The starting design is an 86-residue helical minibinder that lays its first helix across the strands and loops of its target, a putative DNA-binding protein of the MmcQ/YjbR family.

Target sequence: MEMRERLLEFALSLPEAWEDEPWEGDTVAKVAKKIFVFLGSPDGFTVKLTSEAHGHAMTVEGAEPAGYGLGKSGWVSVPYSKAPGFEVLRDWVEESYRNVAPKRLVKLLDGQA

Starting design: QHWSPPRQLALIKNDNDPKDFIPALERLKERLIKMSGGILKKDTSELFDFILEETKNMKIEKQVDFLEKHEKEVKSIPTRVLKLNQ

Predicted structure:
Amino acid sequence: MEMRERLLEFALSLPEAWEDEPWEGDTVAKVAKKIFVFLGSPDGFTVKLTSEAHGHAMTVEGAEPAGYGLGKSGWVSVPYSKAPGFEVLRDWVEESYRNVAPKRLVKLLDGQA
Amino acid sequence: QHWSPPRQLALIKNDNDPKDFIPALERLKERLIKMSGGILKKDTSELFDFILEETKNMKIEKQVDFLEKHEKEVKSIPTRVLKLNQ
């Protein structure tokens, strides 16, 4: 299973996550009305990181801040070809979800652990 | 390469910070012109300069509404740039 497919499967396992395609060829996962991960581009994926993981992601070759207001937004784009392994990326997708999702859903996720 | 114009447009709508709307849209315009190698400079400038001028004095909610009202035109430029770089 390709990395993008593994990450999408994980993203959709999170509480009330749903799949959308806001642009042709760009698959995202959303919670409520907000995107928490961009997965479907051939170039790479984009996640919102506000912990030490932001610094880690920014060390990946080709990684760039993705949002306006650089650094403060927390959004970072990372090429698939240079990304770390699935377990690290899974943790980044979960952090992005926690940064975006309503508090009640984050608490629900905590209760499932 | 991992950063893409369609994703940047989606992020502008996703993270509605009023201080950042105009600068983010200006940055997207400049990136689209560069990524198209200048091929779409006229079309990009005409559309984005229109949107920037109309929205510069709006509140953020109105800026986002205006962008969504013109969604078809706005999405066409990033889509054409993406296809040129395939």
């Amino acid at each position: 299973m390709e990395m993008r497919e593994r990450l999408l499967e994980f993203a959709l396992s999170l509480p009330e996550a749903w799949e959308d395609e806001p642009w042709e060829g760009d698959t995202v996962a959303k919670v409520a009305k907000k995107i928490f991960v961009f997965l479907g581009s051939p170039d790479g994926f984009t996640v919102k990181l506000t912990s030490e993981a932001h610094g880690h992601a920014m060390t990946v070759e080709g990684a760039e801040p993705a949002g306006y207001g650089l650094g403060k937004s927390g959004w970072v784009s990372v090429p698939y070809s240079k990304a770390p392994g699935f377990e690290v990326l899974r943790d980044w997708v979960e952090e992005s979800y926690r940064n975006v999702a309503p508090k009640r859903l984050v608490k629900l996720l905590d209760g499932q652990a | 390469q991992h950063w893409s114009p369609p994703r940047q447009l989606a992020l502008i709508k996703n993270d509605n910070d009023p201080k950042d709307f105009i600068p983010a849209l200006e940055r997207l315009k400049e990136r689209l012109i560069k990524m198209s190698g200048g091929i779409l400079k006229k079309d990009t400038s005409e559309l984005f300069d229109f949107i920037l001028e109309e929205t510069k004095n709006m509140k953020i909610e109105k800026q986002v509404d205006f962008l969504e009202k013109h969604e078809k035109e706005v999405k066409s430029i990033p889509t054409r740039v993406l296809k040129l770089n395939q």

Every structure and binding outcome described here is computed, not measured. On the binder's first helix, Pro6 and Leu9 rest against target Trp23, while Ala10 and Leu11 cover target Phe38. Arg7 forms a salt bridge with target Asp26, and Asn14 hydrogen-bonds to the backbone of target Ile35. The second helix meets target Tyr68, and the fourth reaches target Trp23. Throughout, residues belong to the binder unless assigned to the target, and the parent is the best design so far.

Arg27Ala, in the second helix, scores above the starting design and becomes the parent. The arginine only grazes target Gly67, Tyr68 and Leu70, and the alanine makes no lasting contact in this mutant. Removing a long, charged side chain may let this largely nonpolar target loop settle more comfortably.

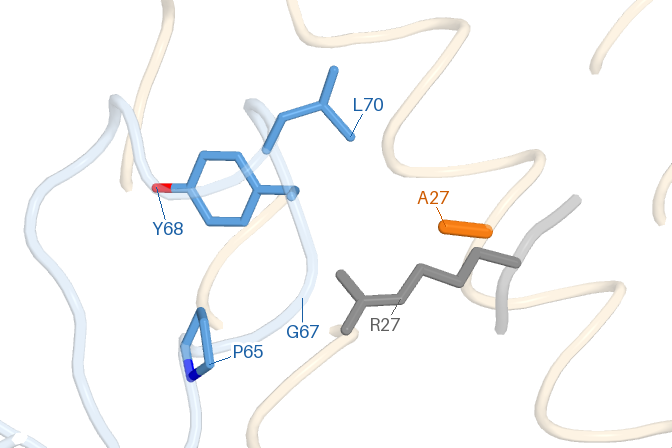
Arg27Ala beside target Gly67, Tyr68 and Leu70, with the old side chain gray, the new one orange and target residues blue. Dashes in these pictures mark polar contacts in a single prediction; the text counts only contacts that most of the models share.

Together, Trp3Lys and Asp15Trp are predicted to diminish binding greatly, leaving no reliable pose. Both lie in loops: Trp3 has no steady partner, whereas Asp15 pairs with target Lys48 and hydrogen-bonds to target Tyr68 and Trp75. An indole may be too bulky at position 15, although neither replacement is tested alone.

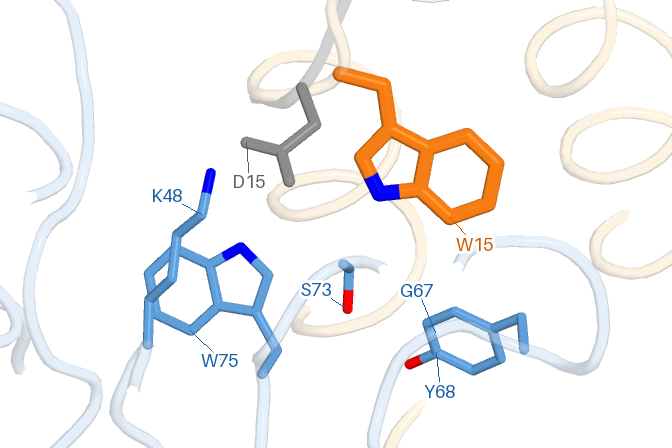
Asp15Trp among target Lys48, Tyr68, Ser73 and Trp75.

The mutant with Leu11Phe and Arg31Trp scores far below the parent and cannot be placed with confidence. Leu11 nestles among target Phe38, Ala66 and Trp75, while Arg31, on the second helix, has no regular contact. Suspicion therefore falls on position 11, where a rigid ring could overfill the hydrophobic site.

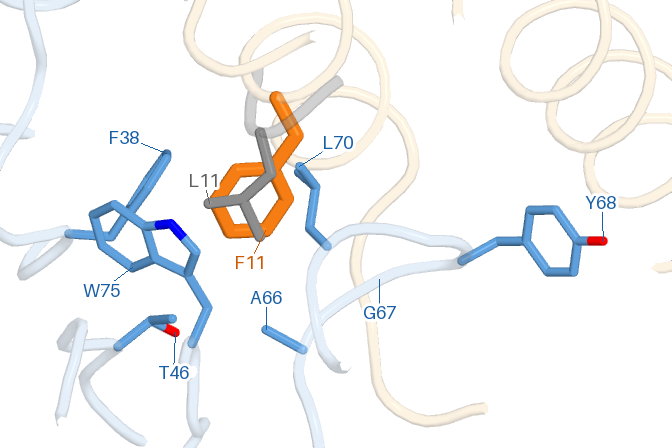
Leu11Phe with target Phe38, Ala66 and Trp75.

With Gln8Val and Ala10Ile, the modelled interaction gets much weaker and its geometry becomes uncertain. In the parent, Gln8 lies against target Gly67 and Ala10 against target Phe38. Both new side chains are beta-branched, which could strain the first helix, and isoleucine may not fit where a methyl group sat.

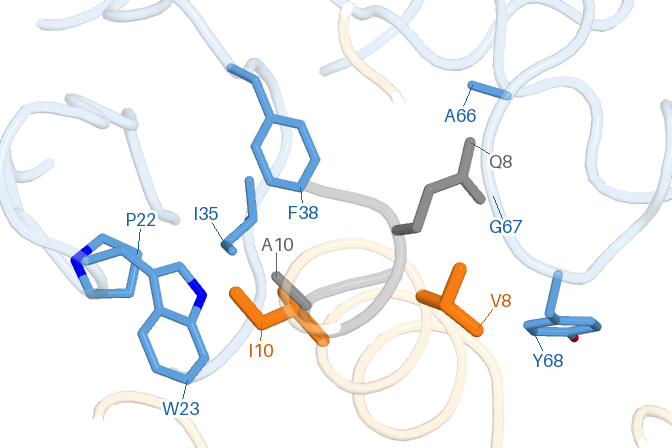
Gln8Val and Ala10Ile near target Trp23, Phe38, Gly67 and Tyr68.

Combining Arg7Tyr with Thr79Leu is predicted to destabilize the complex severely. Besides its salt bridge, Arg7 lies on target Phe38 and hydrogen-bonds to target Thr46 and the backbone of target Gly44, while Thr79, on the fourth helix, merely brushes target Trp23. No dependable pose emerges, perhaps because a large ring suits the polar site around position 7 poorly.

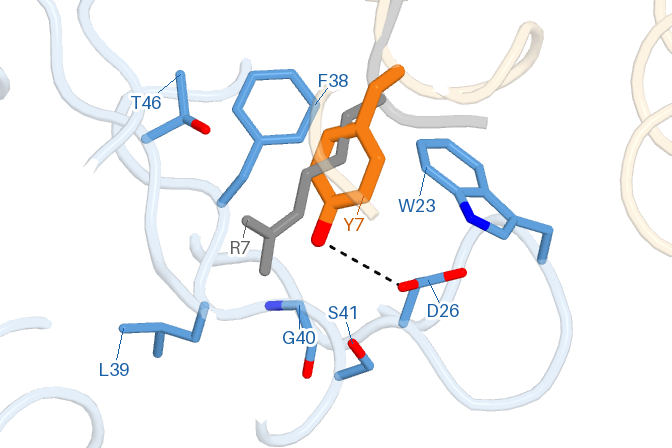
Arg7Tyr beside target Asp26, Phe38 and Thr46.

Thr79Arg scores about level with the parent and is not kept. The longer side chain lies against target Trp23, but Leu9 loses touch with that ring, so one contact may simply offset the other.

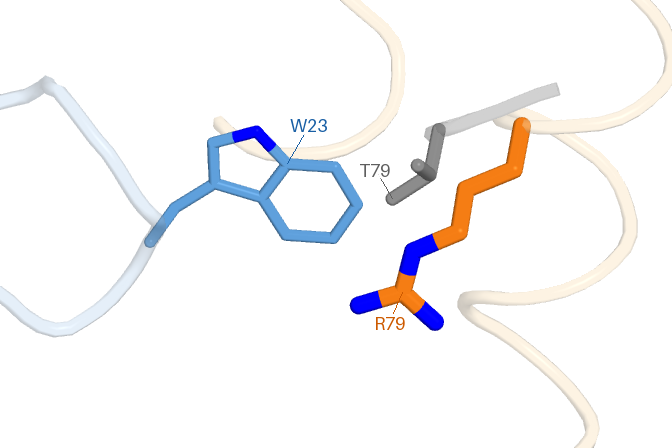
Thr79Arg next to target Trp23.

A steep fall in predicted binding follows Leu9Val. The leucine touches target Trp23, and the valine mutant finds no convincing pose. Since the preceding mutant gives up that contact at no net cost, contacts alone do not explain the result; valine's lower helix propensity may contribute.

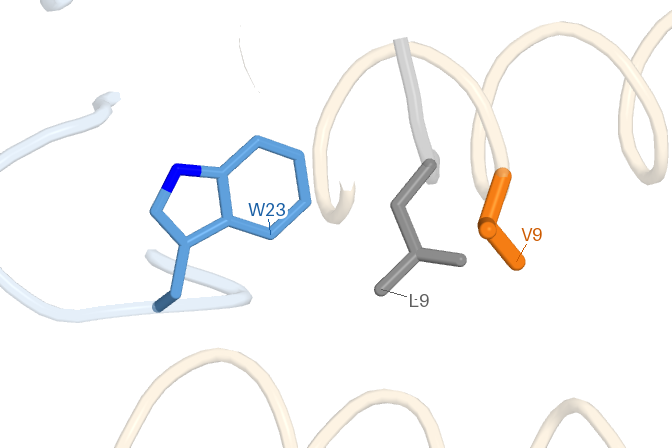
Leu9Val next to target Trp23.

Arg7Ile scores far below the parent, with no trustworthy placement. Isoleucine can neither pair with target Asp26 nor donate side-chain hydrogen bonds to target Gly44 and Thr46. This single replacement suggests that a branched hydrocarbon is a poor match for so polar a site.

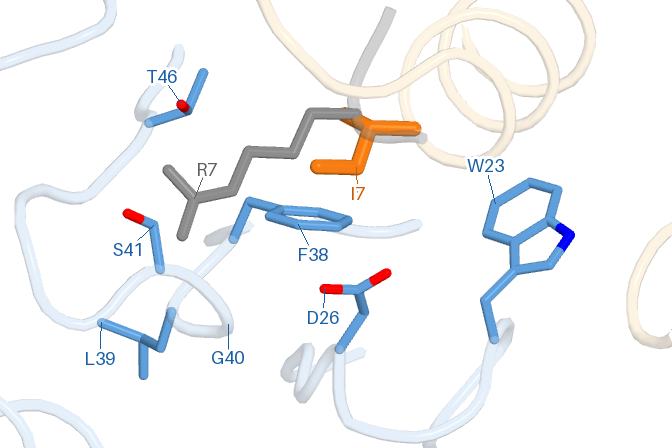
Arg7Ile with target Asp26, Phe38 and Thr46.

Trp3Ile and Pro78Ile are together predicted to boost binding greatly, and both pass into the parent. Ile3 reaches target Ala66, where the tryptophan had no steady hold, and Ile78 keeps the proline's contact with target Trp23. The binder shifts: His2 meets target Tyr68 and Ser4 hydrogen-bonds to target Asp43, while Leu9, Leu11 and Ala24 part from target Trp23, Ala66 and Tyr68, respectively. A better fit at position 3, a more regular fourth helix, or both could be responsible.

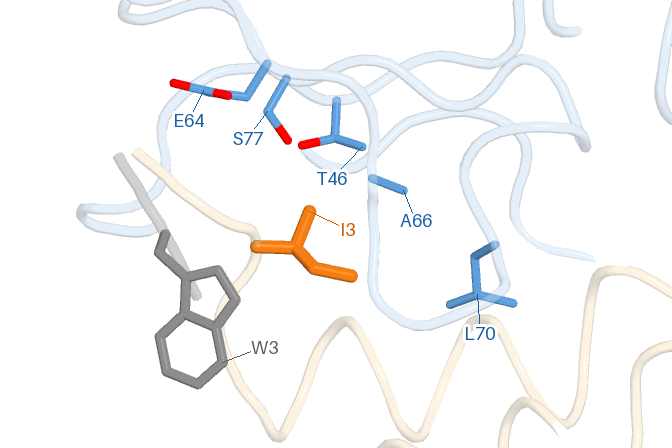
Trp3Ile near target Glu64, Ala66 and Ser77.

The modelled interaction becomes far weaker with Ile3Met and Asn14Trp, and the pose is unresolved. In the parent, Asn14 fits against target Lys34 and Ile35 and hydrogen-bonds to the latter's backbone. Tryptophan probably cannot mimic that small amide, though disturbing the contact of Ile3 with target Ala66 may also matter.

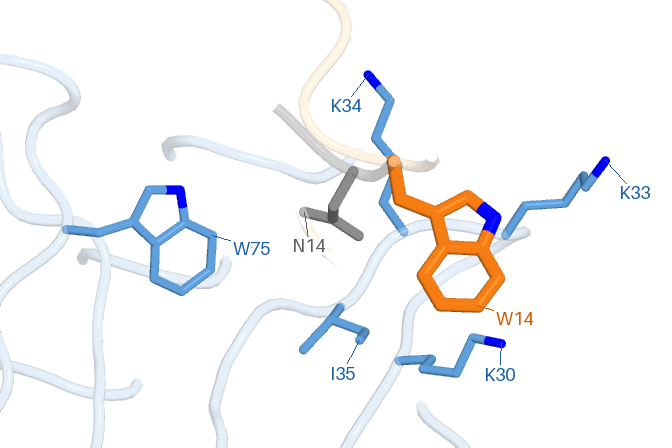
Asn14Trp beside target Lys34, Ile35 and Trp75.

His2Lys with Arg7Asn leaves predicted binding essentially unchanged, and the parent stays. Asn7 still touches target Phe38 but lacks the arginine's salt bridges and hydrogen bonds. Lys2 trades target Tyr68 for a salt bridge with target Glu64, and Gln1 settles on target Ser77, Val78 and Pro79. These gains may compensate, so arginine is not indispensable in this setting.

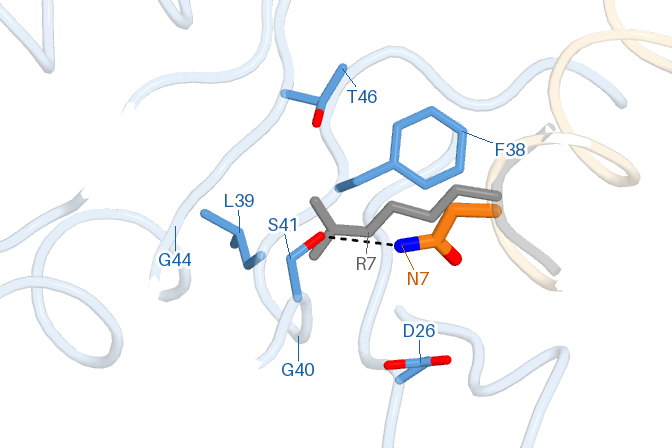
Arg7Asn among target Asp26, Phe38, Gly44 and Thr46.

Pro6Trp plus Arg31Leu scores below the parent. Trp6 still touches target Trp23, as Arg7 and Ala10 now do, but Leu31 lacks the contact with target Tyr68 that Arg31 makes in this parent. His2 also leaves that tyrosine, and Ser4 releases target Asp43. The added packing apparently fails to repay these losses.

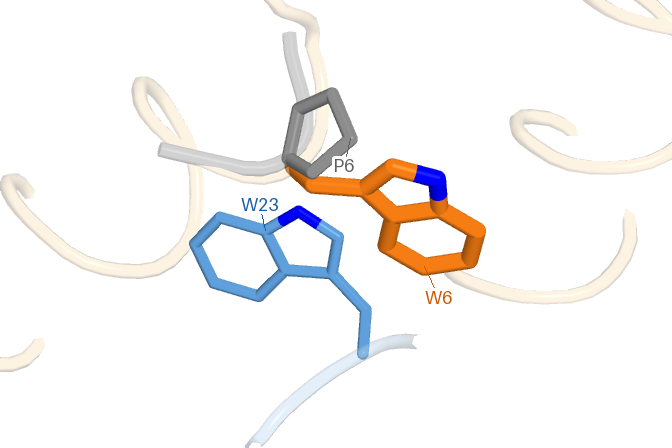
Pro6Trp next to target Trp23.

The pair Ser4His and Pro6Phe is predicted to destabilize the complex. Phe6 retains the contact with target Trp23, but His4 loses the serine's hydrogen bonds to target Asp43, and Arg7 loses contacts with target Ser41 and Asp43. Loosening this polar cluster is a plausible cause.

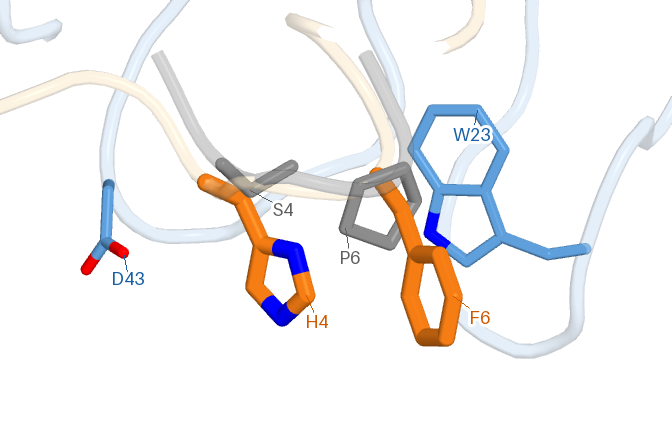
Ser4His and Pro6Phe with target Asp43 and Trp23.

Ser4Lys alone weakens the modelled interaction. Despite its complementary charge, the lysine forms no lasting contact with target Asp43, and Arg7 again loses its bond to target Ser41. The small serine seems better shaped for this spot just ahead of the first helix.

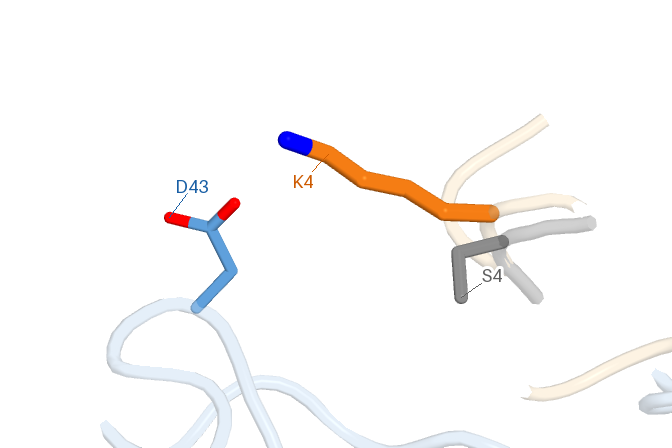
Ser4Lys beside target Asp43.

Asp15Leu with Thr79Arg scores far above the parent and succeeds it. Position 15 gives up polar bonds to target Lys48 and Ser73 for hydrophobic contact with target Leu70. Target Lys34 now hydrogen-bonds to Asn16 and the backbones of Asn14 and Leu15, while Arg79 lies on target Trp23. Thr79Arg alone was neutral in an earlier parent, which points toward the leucine, although the two may cooperate here.

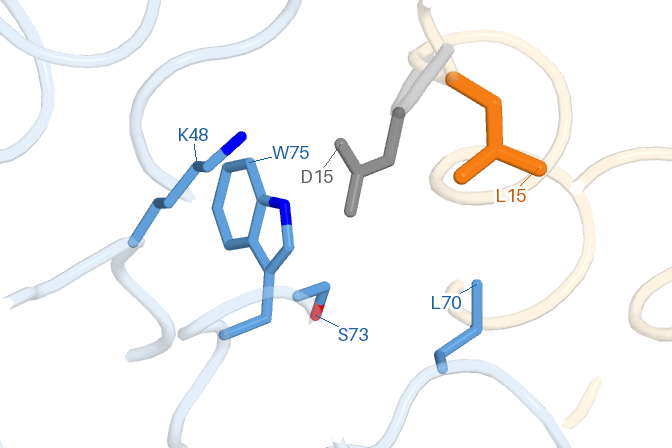
Asp15Leu among target Lys48, Leu70, Ser73 and Trp75.

Gln8Met and Arg31Asn are jointly predicted to diminish binding. Both original residues lie against target Tyr68; Asn31 still does, but Met8 only skims it. Looser packing around that ring may outweigh a regained contact between Ala24 and target Leu70.

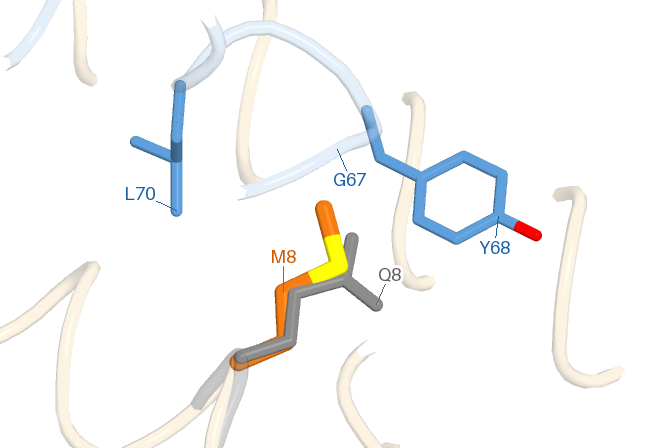
Gln8Met near target Gly67, Tyr68 and Leu70.

With Gln8Leu and Asn14Phe, the modelled interaction gets much weaker. Leu8 stays on target Tyr68, and Phe14 touches target Lys34, Ile35 and Trp75. However, position 14 no longer hydrogen-bonds to the target, and Leu15 and Asn16 lose their bonds to target Lys34. Nonpolar contact appears to be a poor substitute for this network.

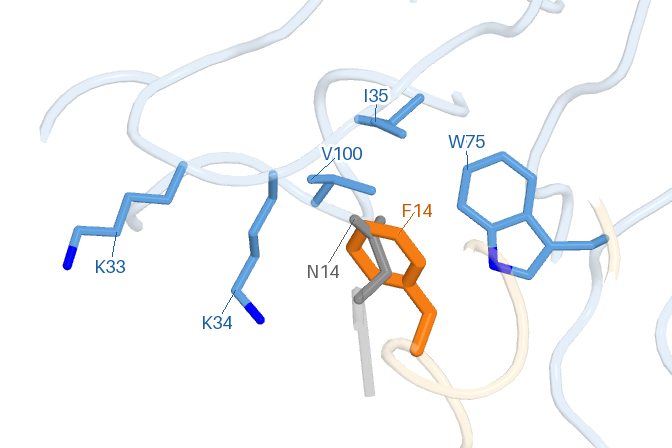
Asn14Phe beside target Lys34, Ile35 and Trp75.

The best design of the series carries Trp3Ile, Asp15Leu, Arg27Ala, Pro78Ile and Thr79Arg. It scores far above the starting design, and its interface is predicted with confidence.

Final design: QHISPPRQLALIKNLNDPKDFIPALEALKERLIKMSGGILKKDTSELFDFILEETKNMKIEKQVDFLEKHEKEVKSIIRRVLKLNQ

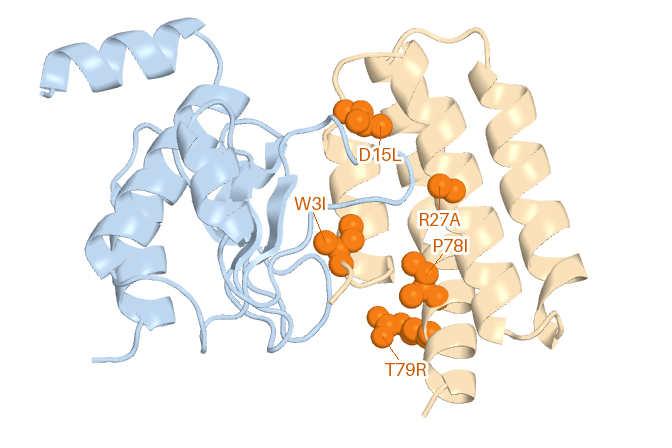
The whole final complex, with the target pale blue, the binder pale orange and side chains that differ from the start as orange spheres.

The predictions favor a closely fitted first helix, with small Ala10 on target Phe38 and aliphatic Leu11 among target Phe38, Leu70 and Trp75. Polar residues flank this core: Arg7 faces target Asp26 and Thr46, though asparagine is tolerated alongside Lys2, and Asn14 bonds to target Lys34 and Ile35. In the adjoining loops, the favored design has serine at position 4 and aliphatic side chains at positions 3 and 15, against target Ala66 and Leu70. Gln8, Ala27 and Arg31 meet target Tyr68, while Pro6, Lys75, Ile78 and Arg79 gather around target Trp23.

The predictions disfavor isoleucine at position 7, valine at 9 and lysine at 4, each tested alone. Paired replacements suggest, less firmly, avoiding further beta-branched residues at positions 8 and 10, and aromatic rings at 6, 7, 11, 14 and 15. Added bulk seems especially costly where it displaces hydrogen bonds to the target's backbone.